The target is the flagellar protein FlhE from Pseudoalteromonas luteoviolacea.

Target sequence: MTIKVSTYLSAIVTSSVLFAGAANAQLGALPSINGVQAPFKSEVIEEQAAEPINISGGAYASNGNAPSLYNTGRYSFLNLPVVGAVSSSAKITVVNYYYNYSYLPSGMRAYLCWNSTSTCADVTGRRSGRLEQFRNKAANKPFFFAFGVAGNGSALSPPAYGGNSQVIVNYSF

Starting minibinder sequence: DVEVNVFFDPSEEEAIRLAELALKKLRERGVDIKEDDDIILTIFIDANGNLRFTAKHRGRYYNMLLQ

The predicted pose of the binder on its target:
């Protein structure tokens, strides 16, 4: 049996994270970034095996490359679909996240959203964190990041280049 | 073939050891893994600090503590 390994760095340590109240803010709708914005609706659908697993709880990890940001005044999104067969009765207990950019431009905004743009946590300026405000939401619904820079469409110089970003979702029954 | 995705940064030797442990745990649960089967393992530390893996084998998913 041949084993082929890929590793995904998780840069948990890099910042002196000042724990601001915004990181623990209530969930809310994704705010406008330029006064006019189209909502994003994620419809990432992945085939799932039918085999449920089950004990008293579980977790999944989902990742992707954050979209590079070239201009102000709009959101770009990273879909983070559910991985594995997660029961419809599973409820989130806690979420860890990490997002990766070459730098965070002035006016950068970052949100981690559950299921839709109406249910988002503000993670601006915090590249990684542990979030409890999604507790009791269904664990079989996907997350996504929304990233943007406040402004009216001006080019970023340099662009903010996105990298591997992730959520880890714990759940129980 | 066994595809192993690790969401932290072990040495390659340690990653292989963890993958072999995951396969052992699947077999202990009665999963019939043949020499030429394709398996996708994802090994990660969950939000409570527990080492865990998910596996896809023959269209089925497994999710277990690794230790």
């Amino acid at each position: 049996m041949t084993i082929k390994v890929s590793t995904y760095l998780s840069a948990i340590v890099t910042s002196s994270v000042l724990f601001a109240g915004a990181a623990n803010a209530q969930l809310g709708a994704l705010p406008s970034i330029n006064g006019v914005q189209a909502p994003f609706k994620s419809e990432v659908i992945e085939e799932q095996a039918a085999e449920p697993i089950n004990i008293s709880g579980g977790a999944y990890a989902s990742n992707g490359n954050a979209p590079s940001l070239y201009n102000t005044g709009r959101y770009s999104f990273l879909n983070l679909p559910v991985v594995g067969a997660v029961s419809s009765s599973a409820k989130i207990t806690v979420v860890n996240y990490y997002y990766n950019y070459s730098y965070l431009p002035s006016g950068m905004r970052a949100y981690l959203c559950w299921n839709s743009t109406s249910t988002c946590a503000d993670v601006t300026g915090r590249r990684s964190g542990r979030l409890e405000q999604f507790r009791n939401k269904a664990a079989n619904k996907p997350f996504f990041f929304a990233f943007g820079v406040a402004g009216n469409g001006s080019a970023l110089s340099p662009p903010a280049y996105g990298g591997n970003s992730q959520v880890i979702v714990n759940y129980s029954f | 073939d066994v595809e192993v995705n690790v969401f932290f940064d072990p040495s390659e030797e340690e990653a292989i050891r963890l993958a072999e442990l995951a396969l052992k745990k699947l077999r202990e649960r009665g999963v019939d893994i043949k020499e030429d089967d394709d398996i996708i393992l994802t090994i990660f530390i969950d939000a409570n600090g527990n080492l865990r893996f998910t596996a896809k084998h023959r269209g089925r998913y497994y999710n277990m503590l690794l230790q």

Every structure and effect described here comes from computer prediction, not measurement.

## Variant 1

What does p.Phe7Met do in the loop after the binder's first strand?

Predicted affinity is higher, and this variant becomes the parent. Phe7 lies against target Tyr8, Ala61, Asn63 and Gln166. Met7 keeps Tyr8 and Asn63 and adds a backbone hydrogen bond to target Ser10, while binder Asp1 gains a salt bridge to target Lys4. A flexible hydrophobic side chain may let the backbone settle closer.

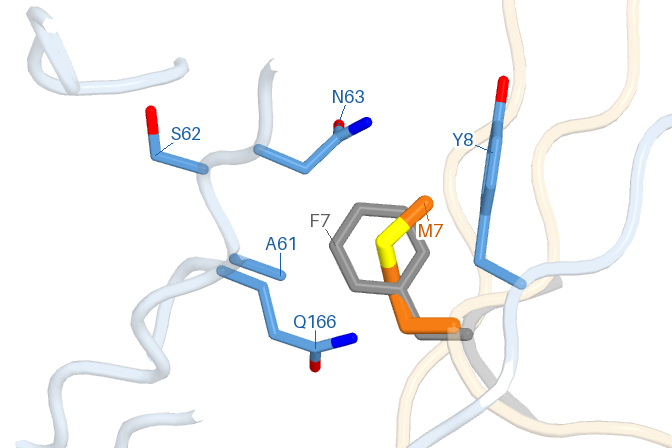
The p.Phe7Met site near target Tyr8, Asn63 and Gln166, with the old side chain gray, the new one orange and target residues blue. Each close-up shows one of several predicted models, with close polar atoms joined by dashes; the text follows the consensus of the predictions, so the two can differ.

## Variant 2

How does p.Asp46His fare in the binder's second strand?

The modelled interaction gets weaker. Asp46 touches target Ala59 and Asn170, whereas histidine leaves the complex without a reliable placement. Its ring may be too bulky here.

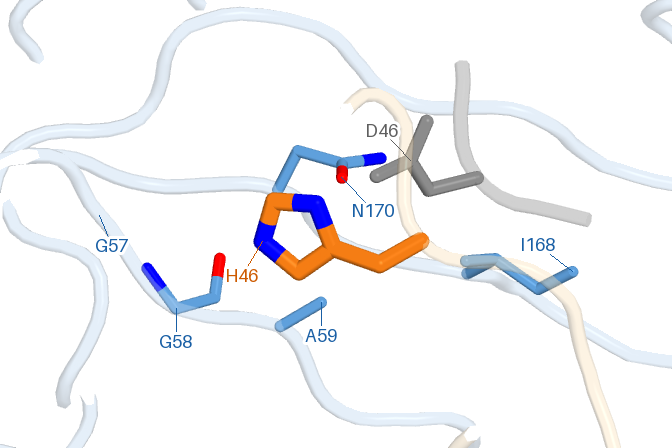
The p.Asp46His site with target Ala59, Ile168 and Asn170.

## Variant 3

What happens when p.Met7Pro, p.Phe44Leu and p.Asn63Ala are combined?

Predicted affinity is much lower. No dependable arrangement emerges. In the parent, Met7 bonds to target Ser10, Phe44 covers target Ala59, Tyr60, Ala61 and Ile168, and binder Asn63 hydrogen-bonds to target Ala59 and Tyr171. Proline constrains the backbone, leucine offers less surface and alanine lacks a polar side chain, so any could contribute.

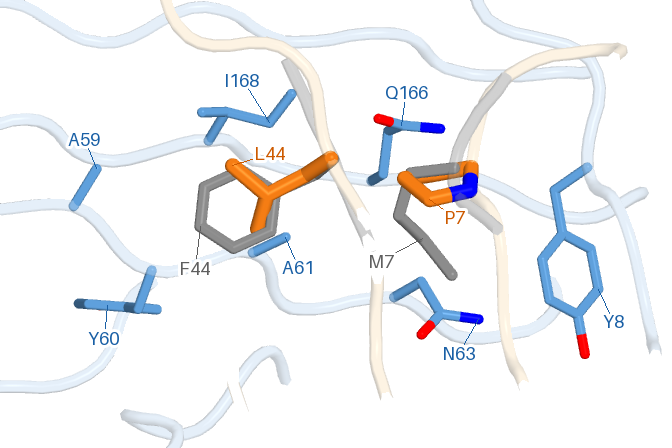
The p.Met7Pro and p.Phe44Leu sites, overlaid on the parent's pose, with target Tyr8, Tyr60 and Ile168.

## Variant 4

What is the effect of p.Phe44Tyr, which adds a hydroxyl in the second strand?

It is predicted to be harmful. With tyrosine, the docking becomes uncertain. The largely nonpolar target patch under Phe44, from Ala59 to Ala61 plus Ile168, may offer the hydroxyl neither room nor a partner.

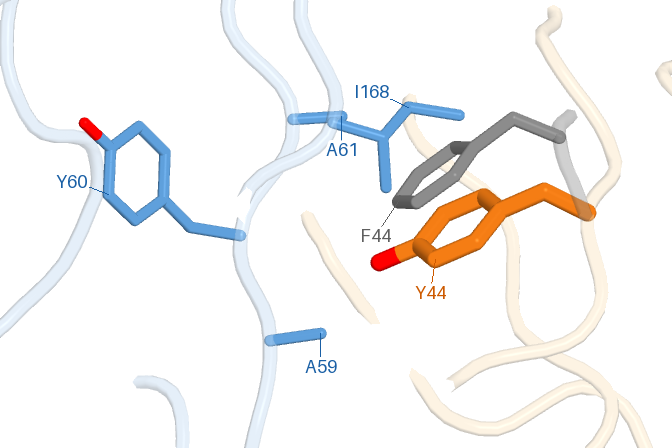
The p.Phe44Tyr site with target Ala59, Tyr60, Ala61 and Ile168.

## Variant 5

What follows from pairing p.Met7Phe with p.Tyr61Phe, in the fourth strand?

The modelled interaction gets weaker. Phe7 regains target Ala61 and Gln166 but loses the Ser10 bond. Phe61 keeps target Gly84 and lets go of Glu47. Variant 1 suggests that the reversal at position 7 explains at least part of the decline.

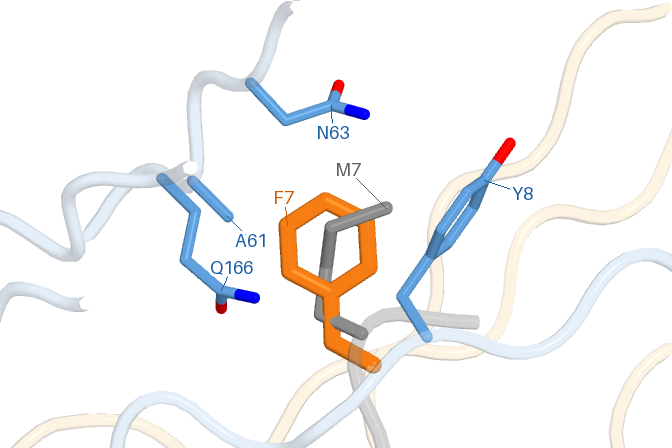
The p.Met7Phe site with target Tyr8, Ala61, Asn63 and Gln166.

## Variant 6

How do p.Asp1Tyr and p.Asp9Gln, at either end of the first strand, affect the design?

Predicted affinity rises, making this the new parent. Tyr1 trades the salt bridge for packing against target Thr2 and Lys4. Gln9 gives up a hydrogen bond to target Thr7 and rests against Tyr8 and Leu9. Larger, neutral side chains may cover this stretch better, though their separate contributions are unknown.

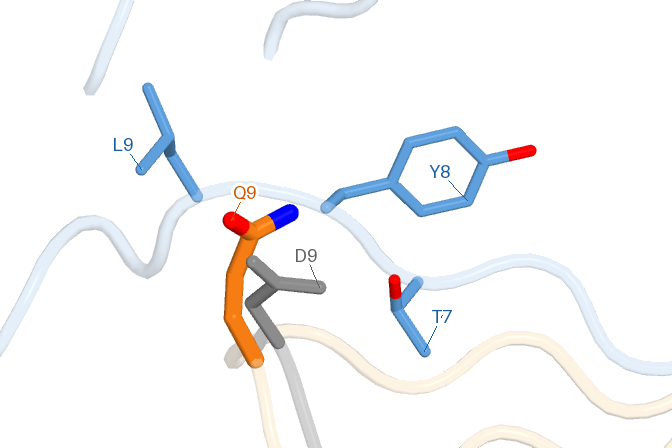
The p.Asp9Gln site with target Thr7, Tyr8 and Leu9.

## Variant 7

What does p.Asn5Ile do within the first strand?

The change is predicted to be harmful. Both residues touch target Tyr8, but with isoleucine, binder Met7 loses Tyr8, Phe8 loses its backbone bond to it, and Val6 leaves target Thr7. The branched side chain may disturb the strand pairing, outweighing new contacts elsewhere.

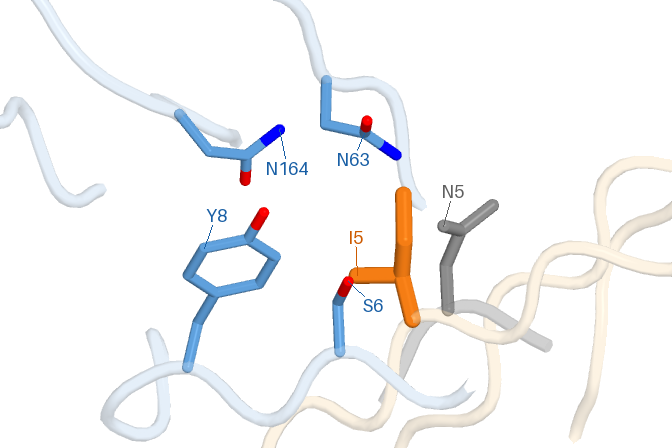
The p.Asn5Ile site with target Ser6, Tyr8 and Asn63.

## Variant 8

What comes of combining p.Val6Glu, p.Ala15Glu and p.Arg60Lys?

The modelled interaction gets far weaker. The binder has no settled position. In the parent, Val6 pairs with the backbone of target Ser6 and Tyr8 and touches Thr7, helix residue Ala15 grazes target Val5 and Thr7, and Arg60 meets target Ile53. Burying charge near Val5 and Thr7 is a plausible cause, but no change is isolated.

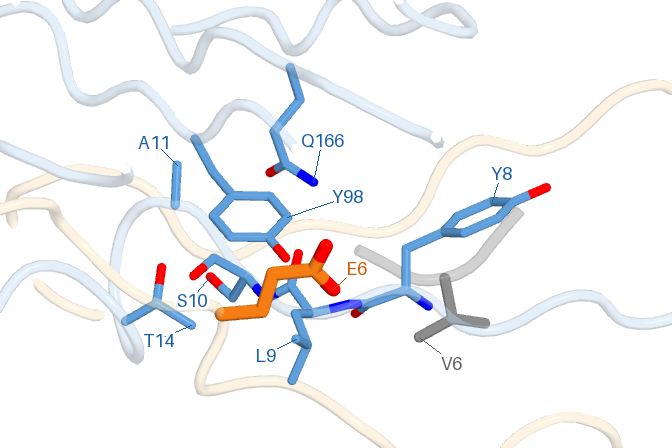
The p.Val6Glu site, overlaid on the parent's pose, with target Tyr8, Leu9 and Ser10.

## Variant 9

How does the second strand respond to p.Ile45Tyr?

The change is predicted to be harmless but no improvement, so the parent stays. Either residue only brushes target Ile12 and Ile168, which probably explains the tolerance.

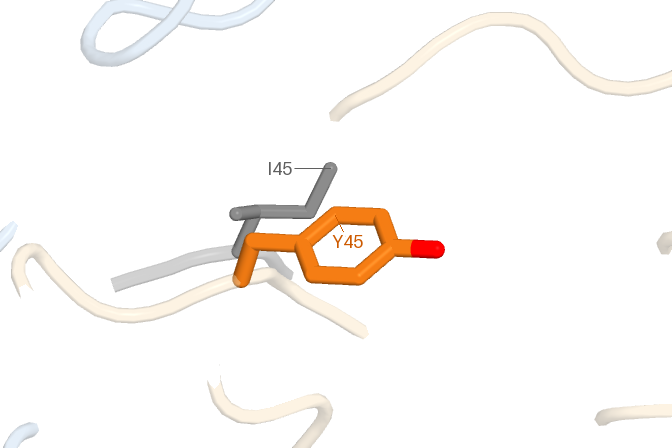
The p.Ile45Tyr site, with no target residue close enough to draw.

## Variant 10

What do p.Val6Ile, p.Arg52Tyr and p.Tyr62Glu do together?

Predicted affinity is much higher, and all are carried forward. Ile6 keeps valine's backbone bonds and Thr7 contact while also reaching target Val5. Tyr52, in the third strand, keeps target Gly58 but not Gly57. Glu62, in the fourth, loses target Ile53 and finds no lasting partner.

Nearby, binder Tyr61 gains target Ala85, binder Asn63 moves its backbone-directed hydrogen bond from target Ala59 to Ala85, and Asp46 bonds to target Asn170. Fuller hydrophobic packing and a reseated fourth strand may both help, but no single change can take the credit.

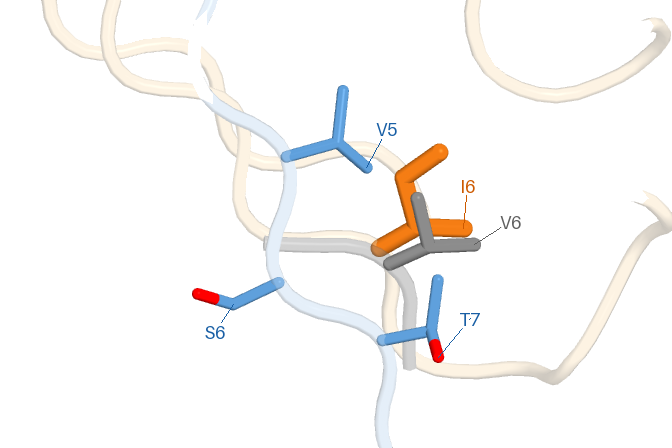
The p.Val6Ile site with target Val5, Ser6 and Thr7.

## Variant 11

How does p.Tyr1Leu with p.Asn63Arg compare with the parent?

Predicted affinity is lower. Leu1 keeps target Thr2 but loses Lys4. Binder Asn63 nestles against target Gly84 and Ala85, whereas arginine forms a salt bridge with target Glu51 and hydrogen bonds to Tyr171 and the backbone of Ala59, Val83 and Ala85. Binder Tyr61 loses Ala85. The lost packing may outweigh the added polar bonds, which must compete with water.

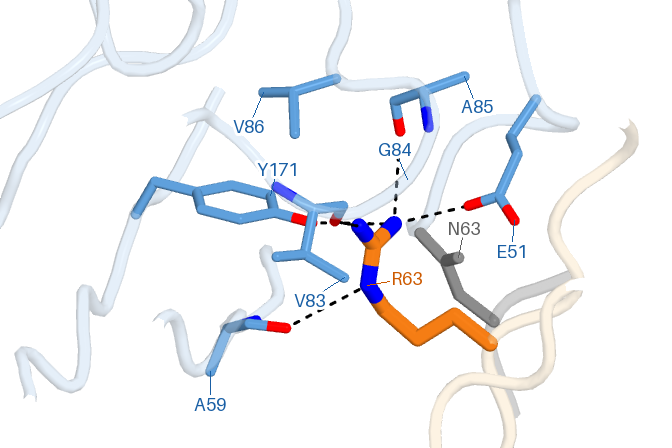
The p.Asn63Arg site with target Glu51, Ala59, Ala85 and Tyr171.

## Variant 12

What results from p.Val2Trp, p.Phe44Asn and p.Tyr61Asn?

The set is predicted to be very harmful. It yields no trustworthy complex. In the parent, Val2 sits against target Met1 and Ile3, Phe44 covers the patch around target Tyr60, and Tyr61 spans target Val83 to Ala85. Tryptophan may crowd the strand, while the asparagines remove aromatic surface.

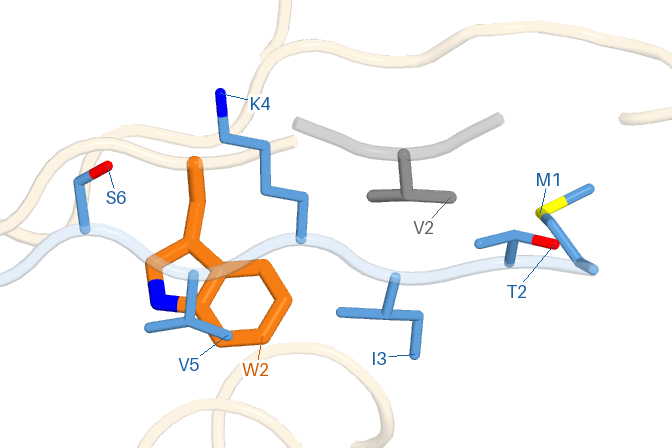
The p.Val2Trp site, overlaid on the parent's pose, with target Met1, Ile3 and Lys4.

## Variant 13

What happens with p.Glu35Tyr and p.Asn63Tyr?

The modelled interaction gets much weaker. Where the binder sits becomes unclear. Loop residue Glu35 hardly reaches target Met1, while binder Asn63 fits against target Gly84 and Ala85. A ring at position 63 is therefore the likelier problem, though it is not tested alone.

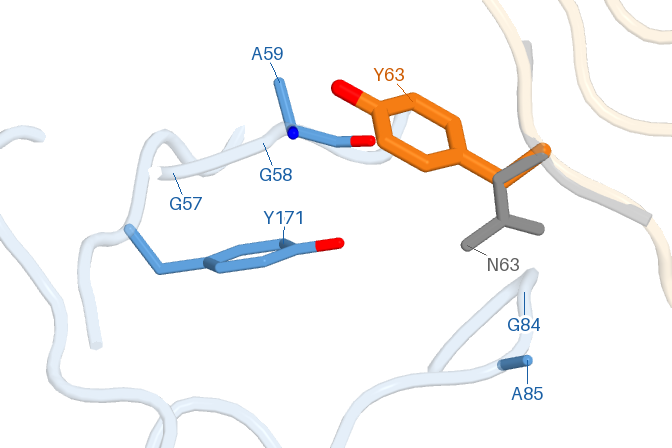
The p.Asn63Tyr site, overlaid on the parent's pose, with target Gly84, Ala85 and Tyr171.

## Variant 14

What does p.Val4Lys do in the middle of the first strand?

Predicted affinity falls sharply. Val4 pairs with the backbone of target Lys4 and Ser6 and lies against Val5, but lysine gives no credible docking. A long, charged side chain probably fits this hydrophobic spot poorly.

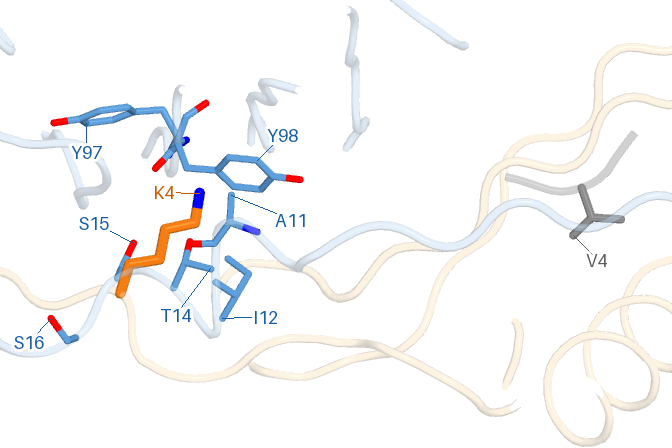
The p.Val4Lys site, overlaid on the parent's pose, with target Ala11, Ile12 and Tyr97.

## Variant 15

How does p.Val4Ile fare at the same position?

It is predicted to be very harmful. Ile4 keeps valine's contacts, but binder Ile6 loses target Val5, Ile33 loses target Met1 and Tyr61 loses target Ala85. The site may have no room beyond valine, although the contacts do not fully explain so large a drop.

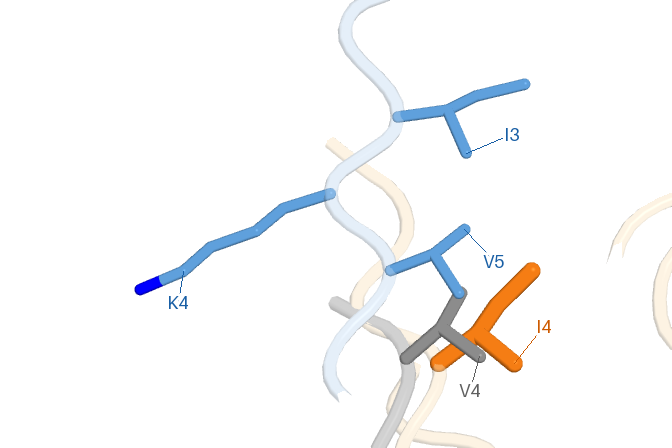
The p.Val4Ile site with target Ile3, Lys4 and Val5.

## Variant 16

What is the effect of p.Met7Arg?

The modelled interaction gets far weaker. Met7 fits among target Tyr8, Asn63 and Gln166 and bonds to the Ser10 backbone, whereas arginine leaves the complex unresolved. It is flexible too, but its larger, charged tip probably suits this neutral site poorly.

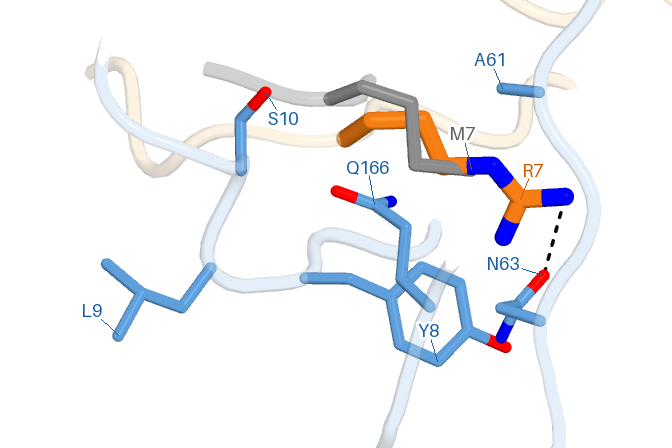
The p.Met7Arg site with target Tyr8, Ser10, Asn63 and Gln166.

## Variant 17

What does p.Glu3Gly do in the first strand?

Predicted affinity is much lower. Both residues make only glancing contact with target Lys4, so direct contacts explain little. Glycine may loosen the strand. Farther away, binder Asp46 loses target Ala59, and binder Tyr61 and Asn63 lose their links to target Ala85.

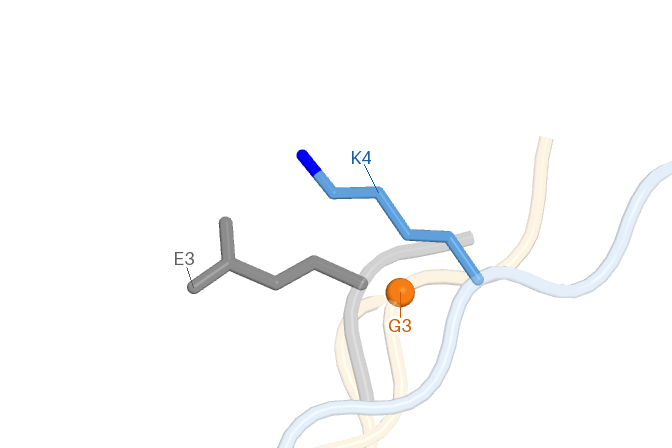
The p.Glu3Gly site with target Lys4.

## What the target wants

The best design is variant 10, with predicted affinity far above the start and a confidently modelled interface. It carries p.Asp1Tyr, p.Val6Ile, p.Phe7Met, p.Asp9Gln, p.Arg52Tyr and p.Tyr62Glu.

Final sequence: YVEVNIMFQPSEEEAIRLAELALKKLRERGVDIKEDDDIILTIFIDANGNLYFTAKHRGRYENMLLQ

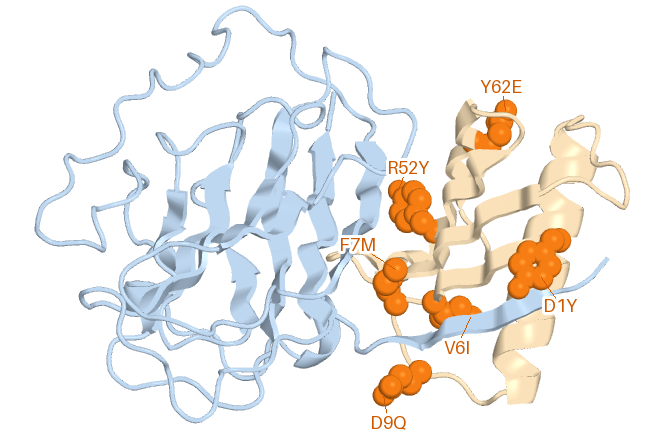
The whole final complex, with the target pale blue, the binder pale orange and side chains that differ from the start as orange spheres.

The predictions favor a binder strand that pairs with the target's N-terminal stretch, from Thr2 to Ser10. Binder Val2, Val4 and Ile6 supply branched hydrophobic side chains, with valine specifically preferred at position 4. Position 5 does better with asparagine than isoleucine, and position 7 with flexible, uncharged methionine. Tyr1 and Gln9 flank this segment, though they are supported only as a pair.

Across the rest of the binder's sheet, the predictions favor Phe44 over the nonpolar patch around target Tyr60 and Ile168, and compact Asp46 beside target Asn170. Binder Tyr61 and Asn63 hold the target loop from Val83 to Ala85. Tyr52 and Glu62 are supported only together with Ile6, and position 45 tolerates tyrosine.

The predictions argue against glycine at position 3, a larger side chain at 4, positive charge at 4 or 7, a hydroxyl on the ring at 44 and histidine at 46. On evidence from combined changes only, they also discourage charge at 6 and bulk at 63.